# Side-chain replacements in a minibinder against a YbgC/FadM thioesterase

The target was a YbgC/FadM family acyl-CoA thioesterase from Myxococcia.

Target sequence: MPGTPGRFPVKVYYEDTDSLSVVYYANYLKYLERGRSEFFAAAGLAPWTLNEQGIIVAVYRADLTFLSPARLGDTLEVVTSVVEYTQHRLVLDQSIVRGKTRSVKGEISLVFLNRDLELREMPDMIAAWLREHWPNR

Starting binder: GSSSSKLSDEEEEEELKKNFSFRIRIRFPETNRSYDVTFPKQQGFNLLSSPYPVEFTDDDGKVSTVELNADNFDLLLYVVVQLLFKRLN

Computed backbone of the complex, before any changes:
């Protein structure tokens, strides 16, 4: 289905939390990355597949809003959708939700690099997938 | 041909490279605070291979600097977030 958000479940464990049983803010970025990886994996565009082809997808901008803390034992869901894309950029909307409550809202901007970490164009396979499943814009 | 040219792909790429930077913005609506962390715009600079100073400015205009290197890459985001709370635990 075109425009279907990715959804990835995450359980909060001790290793994710500080002494107050609250998720360390930086660990939300790890949850977002897992959600992103699975979002692309569902399309056959997983990071490990791309890396074998010399393509690195990197976050170069993140606009994160921390709304409601997640705590030890919570079950979260990382929700990922496409906002826009250009020849060089892919912008995602990512949220981390706990039931009906949003813990994190994020706009994540991605670029594509070669193995030497130099900017390159969006690979054709990703562009084709975006045109088919996230037409816009 | 029926359409006129806009900026070429090469021109768009050059403009992106000119303004390329790694940037994180963190917001806390309950306290109306936000923080911008921007990394230098140098092309080809590899954060993993050398110490790399970063500056960030909070909403109060306070500037802080942290050195990053290859040994703490995964720690990079952790340190940035912790400094936004003015602590390293």
């Amino acid at each position: 289905m075109p425009g279907t958000p990715g959804r990835f479940p995450v359980k909060v464990y001790y290793e994710d939390t500080d002494s107050l049983s609250v998720v360390y803010y930086a660990n939300y970025l790890k949850y977002l990355e897992r959600g992103r990886s699975e979002f692309f994996a569902a399309a056959g565009l997983a990071p490990w597949t791309l890396n074998e082809q010399g393509i690195i997808v990197a976050v170069y901008r993140a606009d994160l809003t921390f709304l409601s803390p997640a705590r030890l034992g919570d079950t979260l869901e990382v929700v990922t959708s496409v906002v826009e894309y250009t020849q060089h950029r892919l912008v995602l909307d990512q949220s981390i939700v706990r039931g009906k409550t949003r813990s994190v809202k994020g706009e994540i901007s991605l670029v594509f690099l070669n193995r030497d970490l130099e900017l390159r164009e969006m690979p054709d396979m990703i562009a084709a997938w975006l045109r088919e499943h996230w037409p816009n814009r | 041909g029926s359409s006129s040219s806009k900026l070429s792909d090469e021109e768009e790429e050059e403009e992106l490279k000119k303004n390329f930077s790694f940037r994180i913005r963190i917001r806390f609506p309950e306290t109306n605070r936000s923080y911008d962390v921007t990394f230098p715009k140098q092309q080809g600079f590899n954060l993993l291979s050398s110490p790399y100073p970063v500056e960030f400015t909070d909403d109060d205009g306070k500037v802080s600097t942290v050195e990053l290197n290859a040994d703490n890459f995964d720690l990079l985001l952790y340190v940035v977030v912790q400094l936004l709370f003015k602590r390293l635990n």

Every structure and outcome here was predicted by computer, with nothing measured in a lab.

## Round 1: Phe85 to Glu

Phe85, in the binder's second helix, rested against the target's Tyr25. Replacing it with Glu was predicted to tighten binding, and this variant became the incumbent. The glutamate kept that contact, reached the target's Tyr24 and hydrogen-bonded to the Tyr25 backbone, a bond that a phenyl ring cannot supply and that probably helped. Elsewhere, binder Asp74 gained a salt bridge to target Arg36.

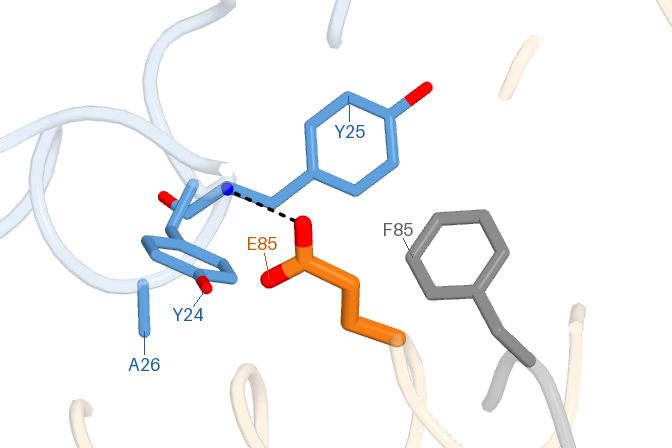
Phe85 to Glu, with the old side chain gray, the new one orange, and target Tyr24, Tyr25 and Ala26 blue. Only one of the repeated predictions is pictured each time, with dashes for its possible hydrogen bonds; the text goes by what most predictions agree on, which may be fewer bonds.

## Round 2: Glu12 to Asp, Glu13 to Arg, Phe20 to Leu, Arg25 to His

In the binder's first helix, Glu12 hydrogen-bonded to target Thr86 and formed a salt bridge with Arg89, while Glu13 touched target His88. Loop residue Phe20 lay against target Tyr60, and Arg25 paired its backbone with the target's strand. Predicted binding was weaker than the incumbent's. Asp12 only grazed His88, whereas the other three kept their partners, so the shorter acid's limited reach was the likeliest cause.

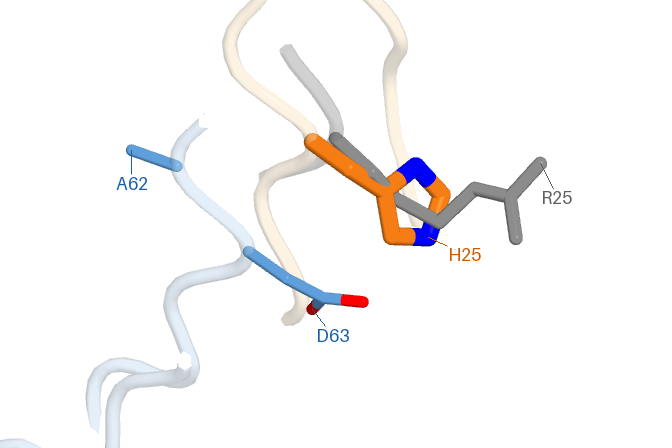
Arg25 to His, beside target Ala62 and Asp63.

## Round 3: Ser4 to Asp

Ser4, in a loop near the binder's N-terminus, had no lasting contact with the target. The Asp variant showed essentially no change in computed affinity and was set aside. The aspartate found no partner either, presumably leaving its charge little to act on.

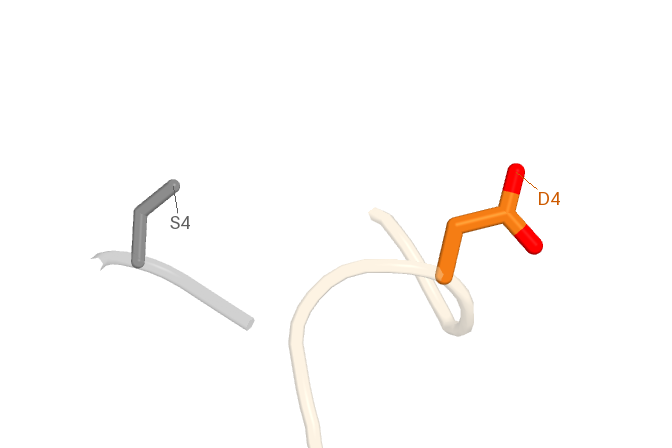
Ser4 to Asp, with the old binder overlaid on the new pose and no target residue close enough to draw.

## Round 4: Asp9 to Ile

Asp9, in the binder's first helix, leaned on target Gln87. With Ile there, the complex was predicted to form about as readily, and the incumbent stayed. Ile9 added a contact with target Glu121. Nearby, binder Glu12 traded its Arg89 salt bridge for a hydrogen bond to target His88 while keeping hold of Thr86, so gains and losses may have cancelled.

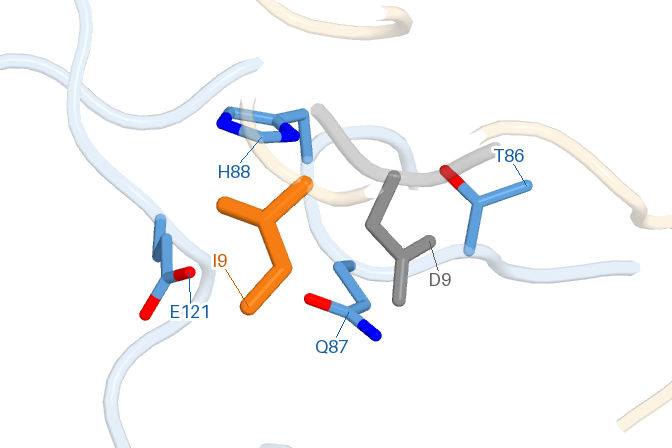
Asp9 to Ile, with target Thr86, Gln87, His88 and Glu121.

## Round 5: Glu85 to Asp

Binder Glu85 touched target Tyr24 and Tyr25 and bonded to the latter's backbone. Shortening it to Asp gave a roughly equivalent binder in the prediction, so Glu remained. Asp85 lost Tyr24 but preserved the hydrogen bond, suggesting that the bond mattered more than the extra packing.

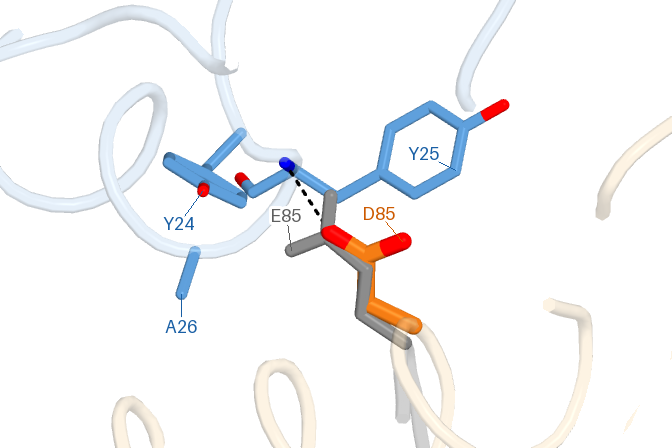
Glu85 to Asp, beside target Tyr24, Tyr25 and Ala26.

## Round 6: Phe28 to Trp

Phe28, on the binder's first strand, sat against target Tyr25 and Phe66. For predicted binding, Trp was neutral, and it was not kept. The larger ring met the same two aromatics, which phenylalanine apparently covered well enough.

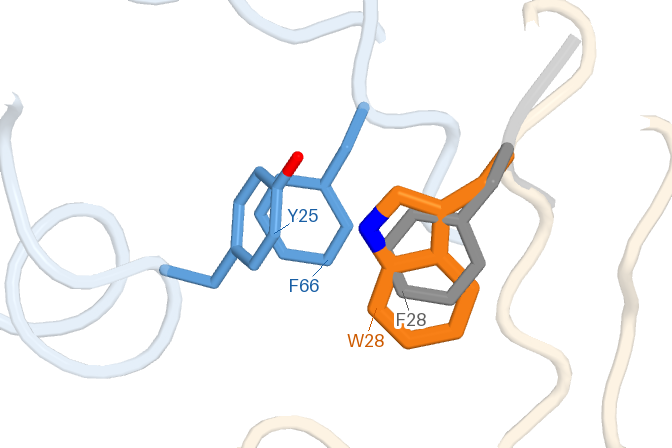
Phe28 to Trp, with target Tyr25 and Phe66.

## Round 7: Asp9 to Thr, Ile26 to Phe, Arg27 to Gln, Leu77 to Tyr

Binder Asp9 touched target Gln87. On the binder's strand, Ile26 met target Phe66 and Arg27 formed a salt bridge with target Asp63, while the second helix's Leu77 contacted target Leu29 and Ala62. Together the replacements were expected to weaken binding, and they were dropped.

Thr9 kept its partner, Phe26 added target Leu64, and Tyr77 exchanged Ala62 for target Val59. Gln27 offered Asp63 only a hydrogen bond, and binder Asp74 lost its bridge to target Arg36. Losing two charge pairs may have hurt, though no single replacement could be blamed.

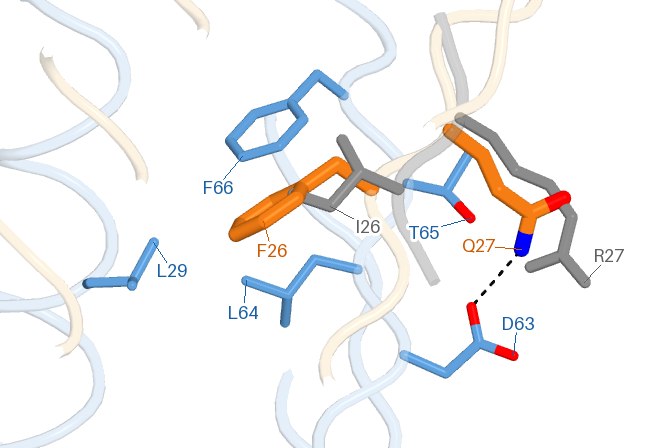
Arg27 to Gln and Ile26 to Phe, with target Leu29 and Asp63 through Phe66.

## Round 8: Glu12 to Leu, Glu13 to Lys, Phe20 to Ala, Phe45 to Lys

The two binder glutamates engaged the target loop carrying Thr86, His88 and Arg89. Both phenylalanines touched target Tyr60, and Phe45 also covered target Val111 and Leu113. Modelled binding fell below that of the incumbent, which was retained.

The binder shifted, bringing Leu12 against target Tyr60, His88 and Val111, and Lys13 against His88 and Leu119. Ala20 and Lys45 had no stable partners. Removing Glu12's polar bonds and taking Phe45 off a hydrophobic patch were both plausible costs.

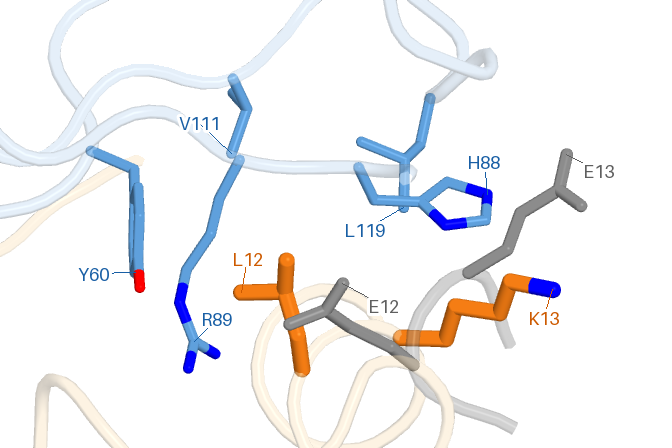
Glu12 to Leu and Glu13 to Lys, overlaid in the new pose, with target Tyr60, His88, Arg89, Val111 and Leu119.

## Round 9: Asp59 to Gln

Asp59 lay in a binder loop and made no persistent contact with the target. The Gln variant showed a large gain in predicted affinity and became the incumbent. Gln59 had no target partner either. Binder Arg23 picked up target Arg61 and binder Ile26 picked up target Leu64, but these small additions did not explain so large an effect.

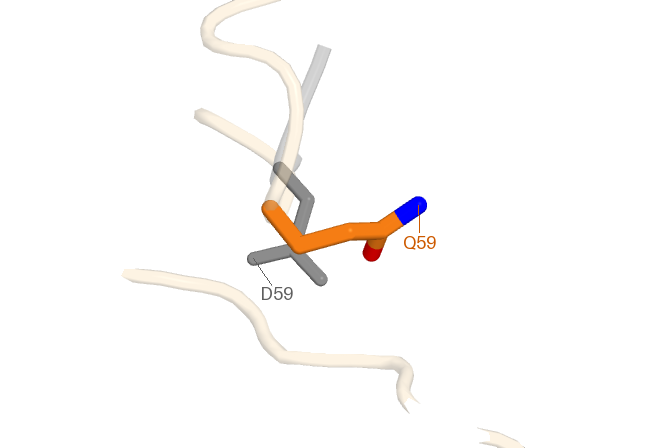
Asp59 to Gln, with no target residue near enough to draw.

## Round 10: Glu12 to Leu, Arg25 to Lys, Phe45 to Lys, Asn46 to Ala

Binder Glu12 held target Thr86 and Arg89, and Arg25 made backbone bonds to target Ala62 and Leu64. In a binder loop, Phe45 covered target Val111, Leu113 and Leu119, and Asn46 touched target Leu117. After these replacements the complex was predicted to form less readily, so the incumbent stood.

Lys25 kept the backbone bonds, but Leu12 merely brushed Arg89, Lys45 moved to target Asp116 and Leu117, and Ala46 lost contact. Suspicion fell on the two replacements shared with round 8.

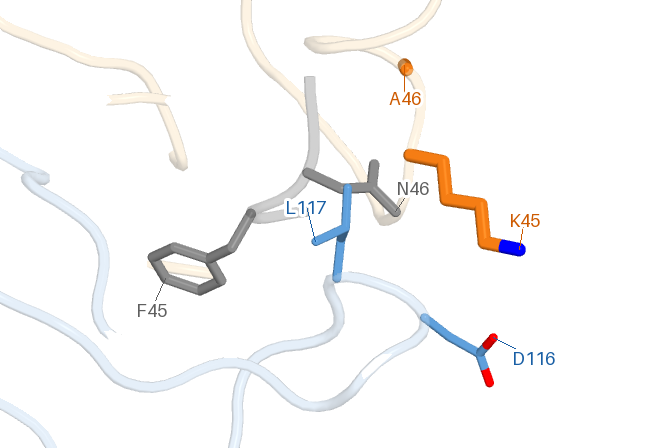
Phe45 to Lys and Asn46 to Ala, overlaid in the new pose, with target Asp116 and Leu117.

## Round 11: Ser4 to Asp, Phe20 to Ala, Thr31 to His, Tyr78 to Phe

Binder loop residues Ser4 and Thr31 had no regular partners, and Phe20 touched target Tyr60. Tyr78, in the second helix, lay on target Ala26 and Lys30 and hydrogen-bonded to Asn27. The combination made a better predicted binder than the incumbent, and all four replacements were carried forward.

His31 gained a hydrogen bond to target Tyr25, Phe78 kept its packing without the Asn27 bond, and Asp4 and Ala20 had no lasting contacts. Binder Phe45 returned to Tyr60, perhaps covering for Phe20. The histidine's bond may have contributed, but it was never tested alone.

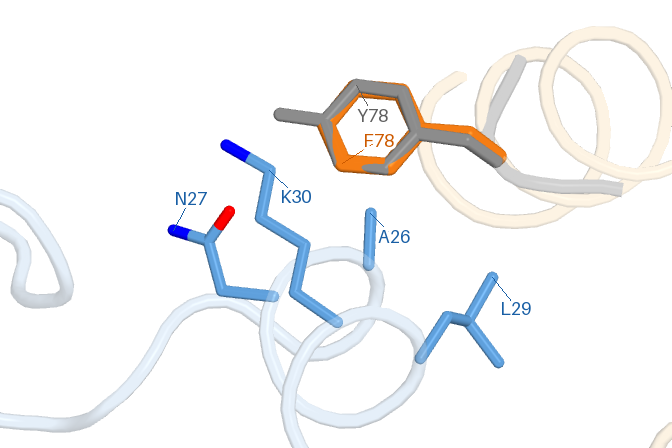
Tyr78 to Phe, with target Ala26, Asn27, Leu29 and Lys30.

## Round 12: Glu12 to Tyr

Binder Glu12 still bonded to target Thr86 and Arg89. Replacing it with Tyr was strongly detrimental to predicted binding, and Glu stayed. Tyr12 touched only target His88, with which binder Glu13 and Leu16 both lost contact. The glutamate's polar bonds had probably helped seat this stretch of helix.

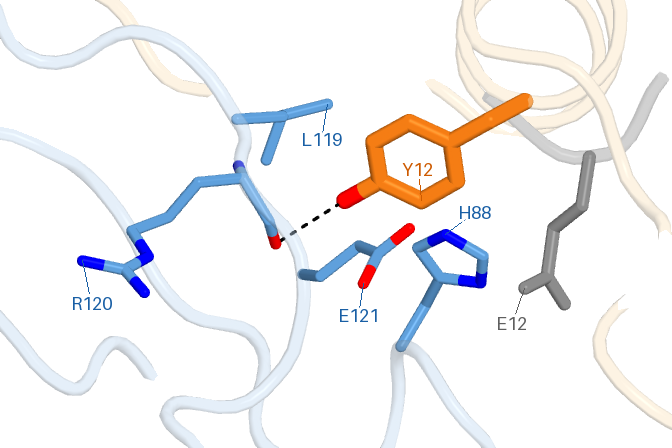
Glu12 to Tyr, overlaid in the new pose, with target His88, Leu119, Arg120 and Glu121.

## Round 13: Asp9 to Leu, Ile24 to Tyr, Ile26 to Ala, Phe28 to Ile

Binder Asp9 touched target Gln87. Along the binder's strand, Ile24 skimmed target Ala62, Ile26 met target Leu64 and Phe66, and Phe28 met target Tyr25 and Phe66. The replacements were expected to make binding far weaker and were discarded. The variant could not be placed reliably on the target, so its contacts were unknown. Reshaping three side chains on one face of the strand may have spoiled the hydrophobic fit.

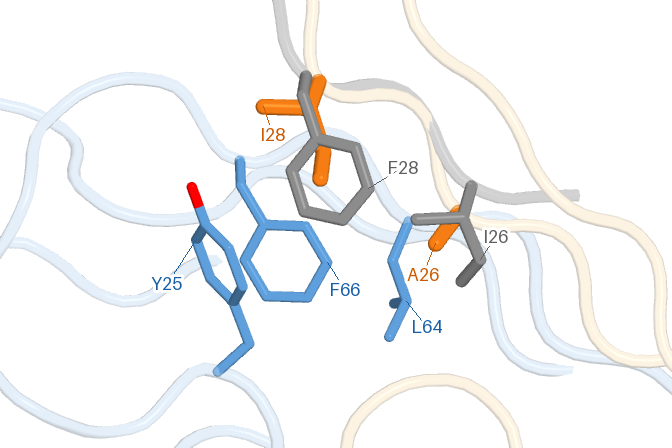
Phe28 to Ile and Ile26 to Ala, with target Tyr25, Leu64 and Phe66.

## Round 14: Glu12 to Leu

Binder Glu12, the partner of target Thr86 and Arg89, was now replaced by Leu on its own. Computed binding was far weaker than for the incumbent, which remained. The binder moved, Leu12 settled against target Tyr60 and Leu119, and binder Glu13 and Leu16 let go of target His88. New hydrophobic contacts apparently could not substitute for the polar anchor.

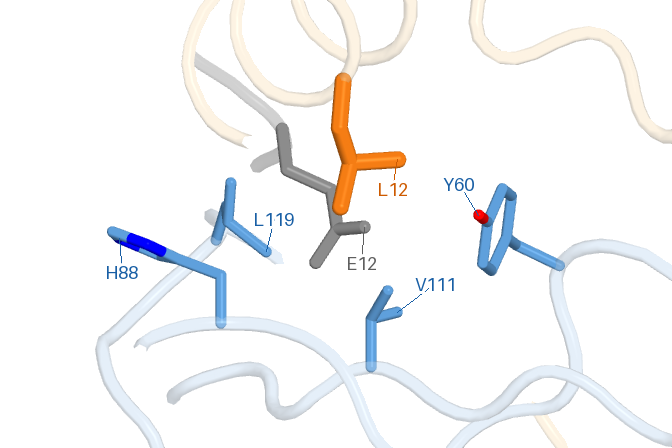
Glu12 to Leu, overlaid in the new pose, with target Tyr60, His88, Val111 and Leu119.

## Round 15: Glu13 to Lys

Binder Glu13 lay against target His88. The Lys variant showed no real change in predicted affinity and was not adopted. Lysine made the same contact despite its opposite charge, suggesting that the side chain's carbon stem did the work.

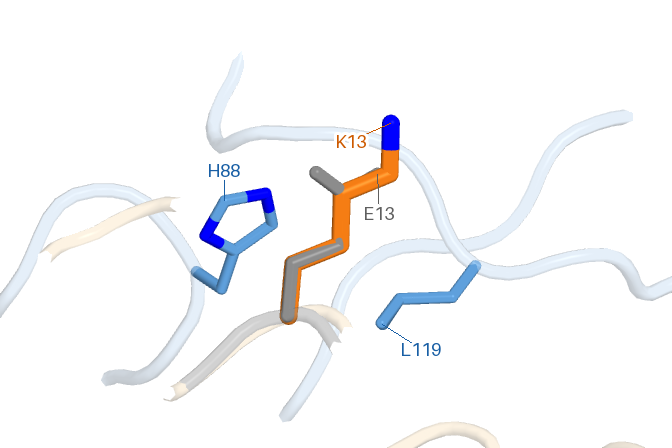
Glu13 to Lys, beside target His88 and Leu119.

## Round 16: Ile24 to Leu

Ile24, on the binder's strand, only just reached target Ala62. With Leu, the modelled complex formed about as readily, and the incumbent was unchanged. Leu24 made fuller contact with Ala62, but binder Leu77 lost its own and binder Phe73 changed some partners. Packing seemed to have been redistributed with no net benefit.

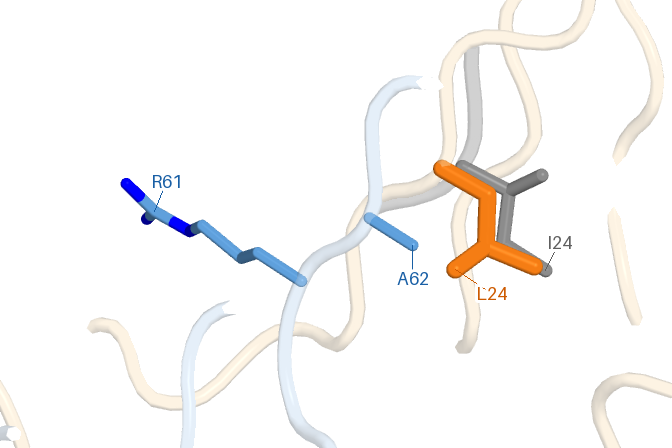
Ile24 to Leu, beside target Arg61 and Ala62.

## Round 17: Ile26 to Glu, Arg27 to Glu, Phe73 to His, Phe78 to Ala

Binder Ile26 contacted target Leu64 and Phe66, and Arg27 paired with target Asp63. In the second helix, Phe73 spanned target Val59 to Ala62, and Phe78 covered target Ala26 and Lys30. The set was severely detrimental to predicted binding and was rejected. No trustworthy arrangement of the complex emerged. Charge on a hydrophobic surface, an acid facing Asp63 and reduced aromatic packing could each have contributed.

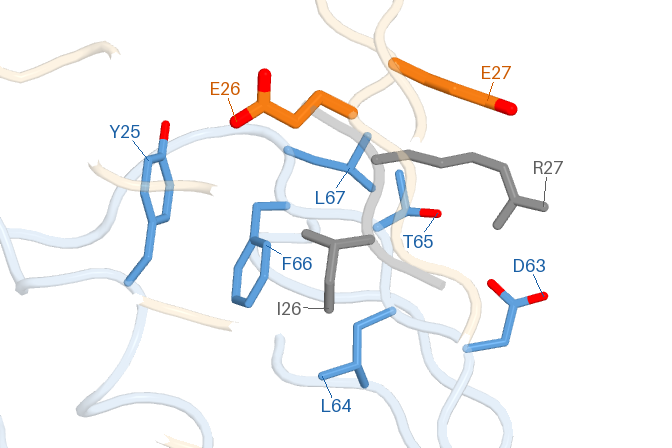
Arg27 to Glu and Ile26 to Glu, laid onto the earlier pose, with target Tyr25 and Asp63 through Leu67.

## The final design and what the target favored

The best design came from round 11 and was predicted to bind far better than the start, with a confidently modelled interface. It carried Ser4 to Asp, Phe20 to Ala, Thr31 to His, Asp59 to Gln, Tyr78 to Phe and Phe85 to Glu.

Final binder: GSSDSKLSDEEEEEELKKNASFRIRIRFPEHNRSYDVTFPKQQGFNLLSSPYPVEFTDQDGKVSTVELNADNFDLLLFVVVQLLEKRLN

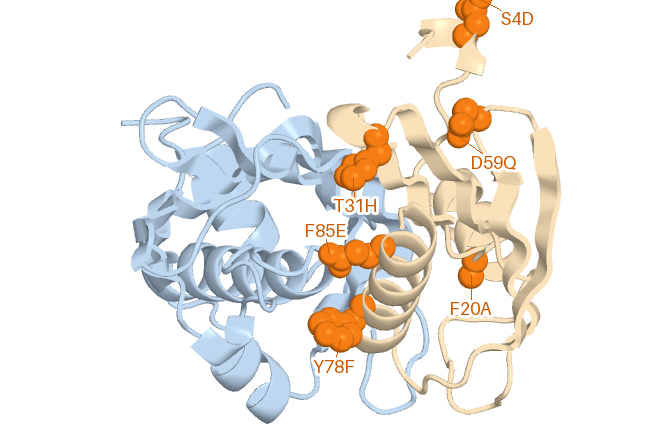
The final complex, with the target pale blue, the binder pale orange and side chains that differ from the start as orange spheres.

The predictions favored a binder strand whose residues 23, 25 and 27 paired backbone to backbone with the target between Tyr60 and Phe66, with Arg27 facing target Asp63. Hydrophobic binder side chains surrounded this pairing: Ile26 and Phe28 on the strand, Phe73, Leu77, Phe78 and Val81 in the second helix, and Leu16 and Phe45 over the target's Tyr60, Val111 and Leu119. Variants with Ala or Glu at binder position 26, or Lys at 45, fared worse, though always alongside other replacements.

The clearest polar preferences in the binder were Glu at 12, reaching target Thr86 and Arg89, and Glu or Asp at 85, bonding to the target's Tyr25 backbone. Gln59 was strongly favored for reasons the contacts did not reveal, and His31 only as part of a group. Binder positions 4, 9, 13, 24 and 28 each tolerated the single replacement tried. Above all, the predictions argued against trading Glu12 for a hydrophobic or aromatic side chain.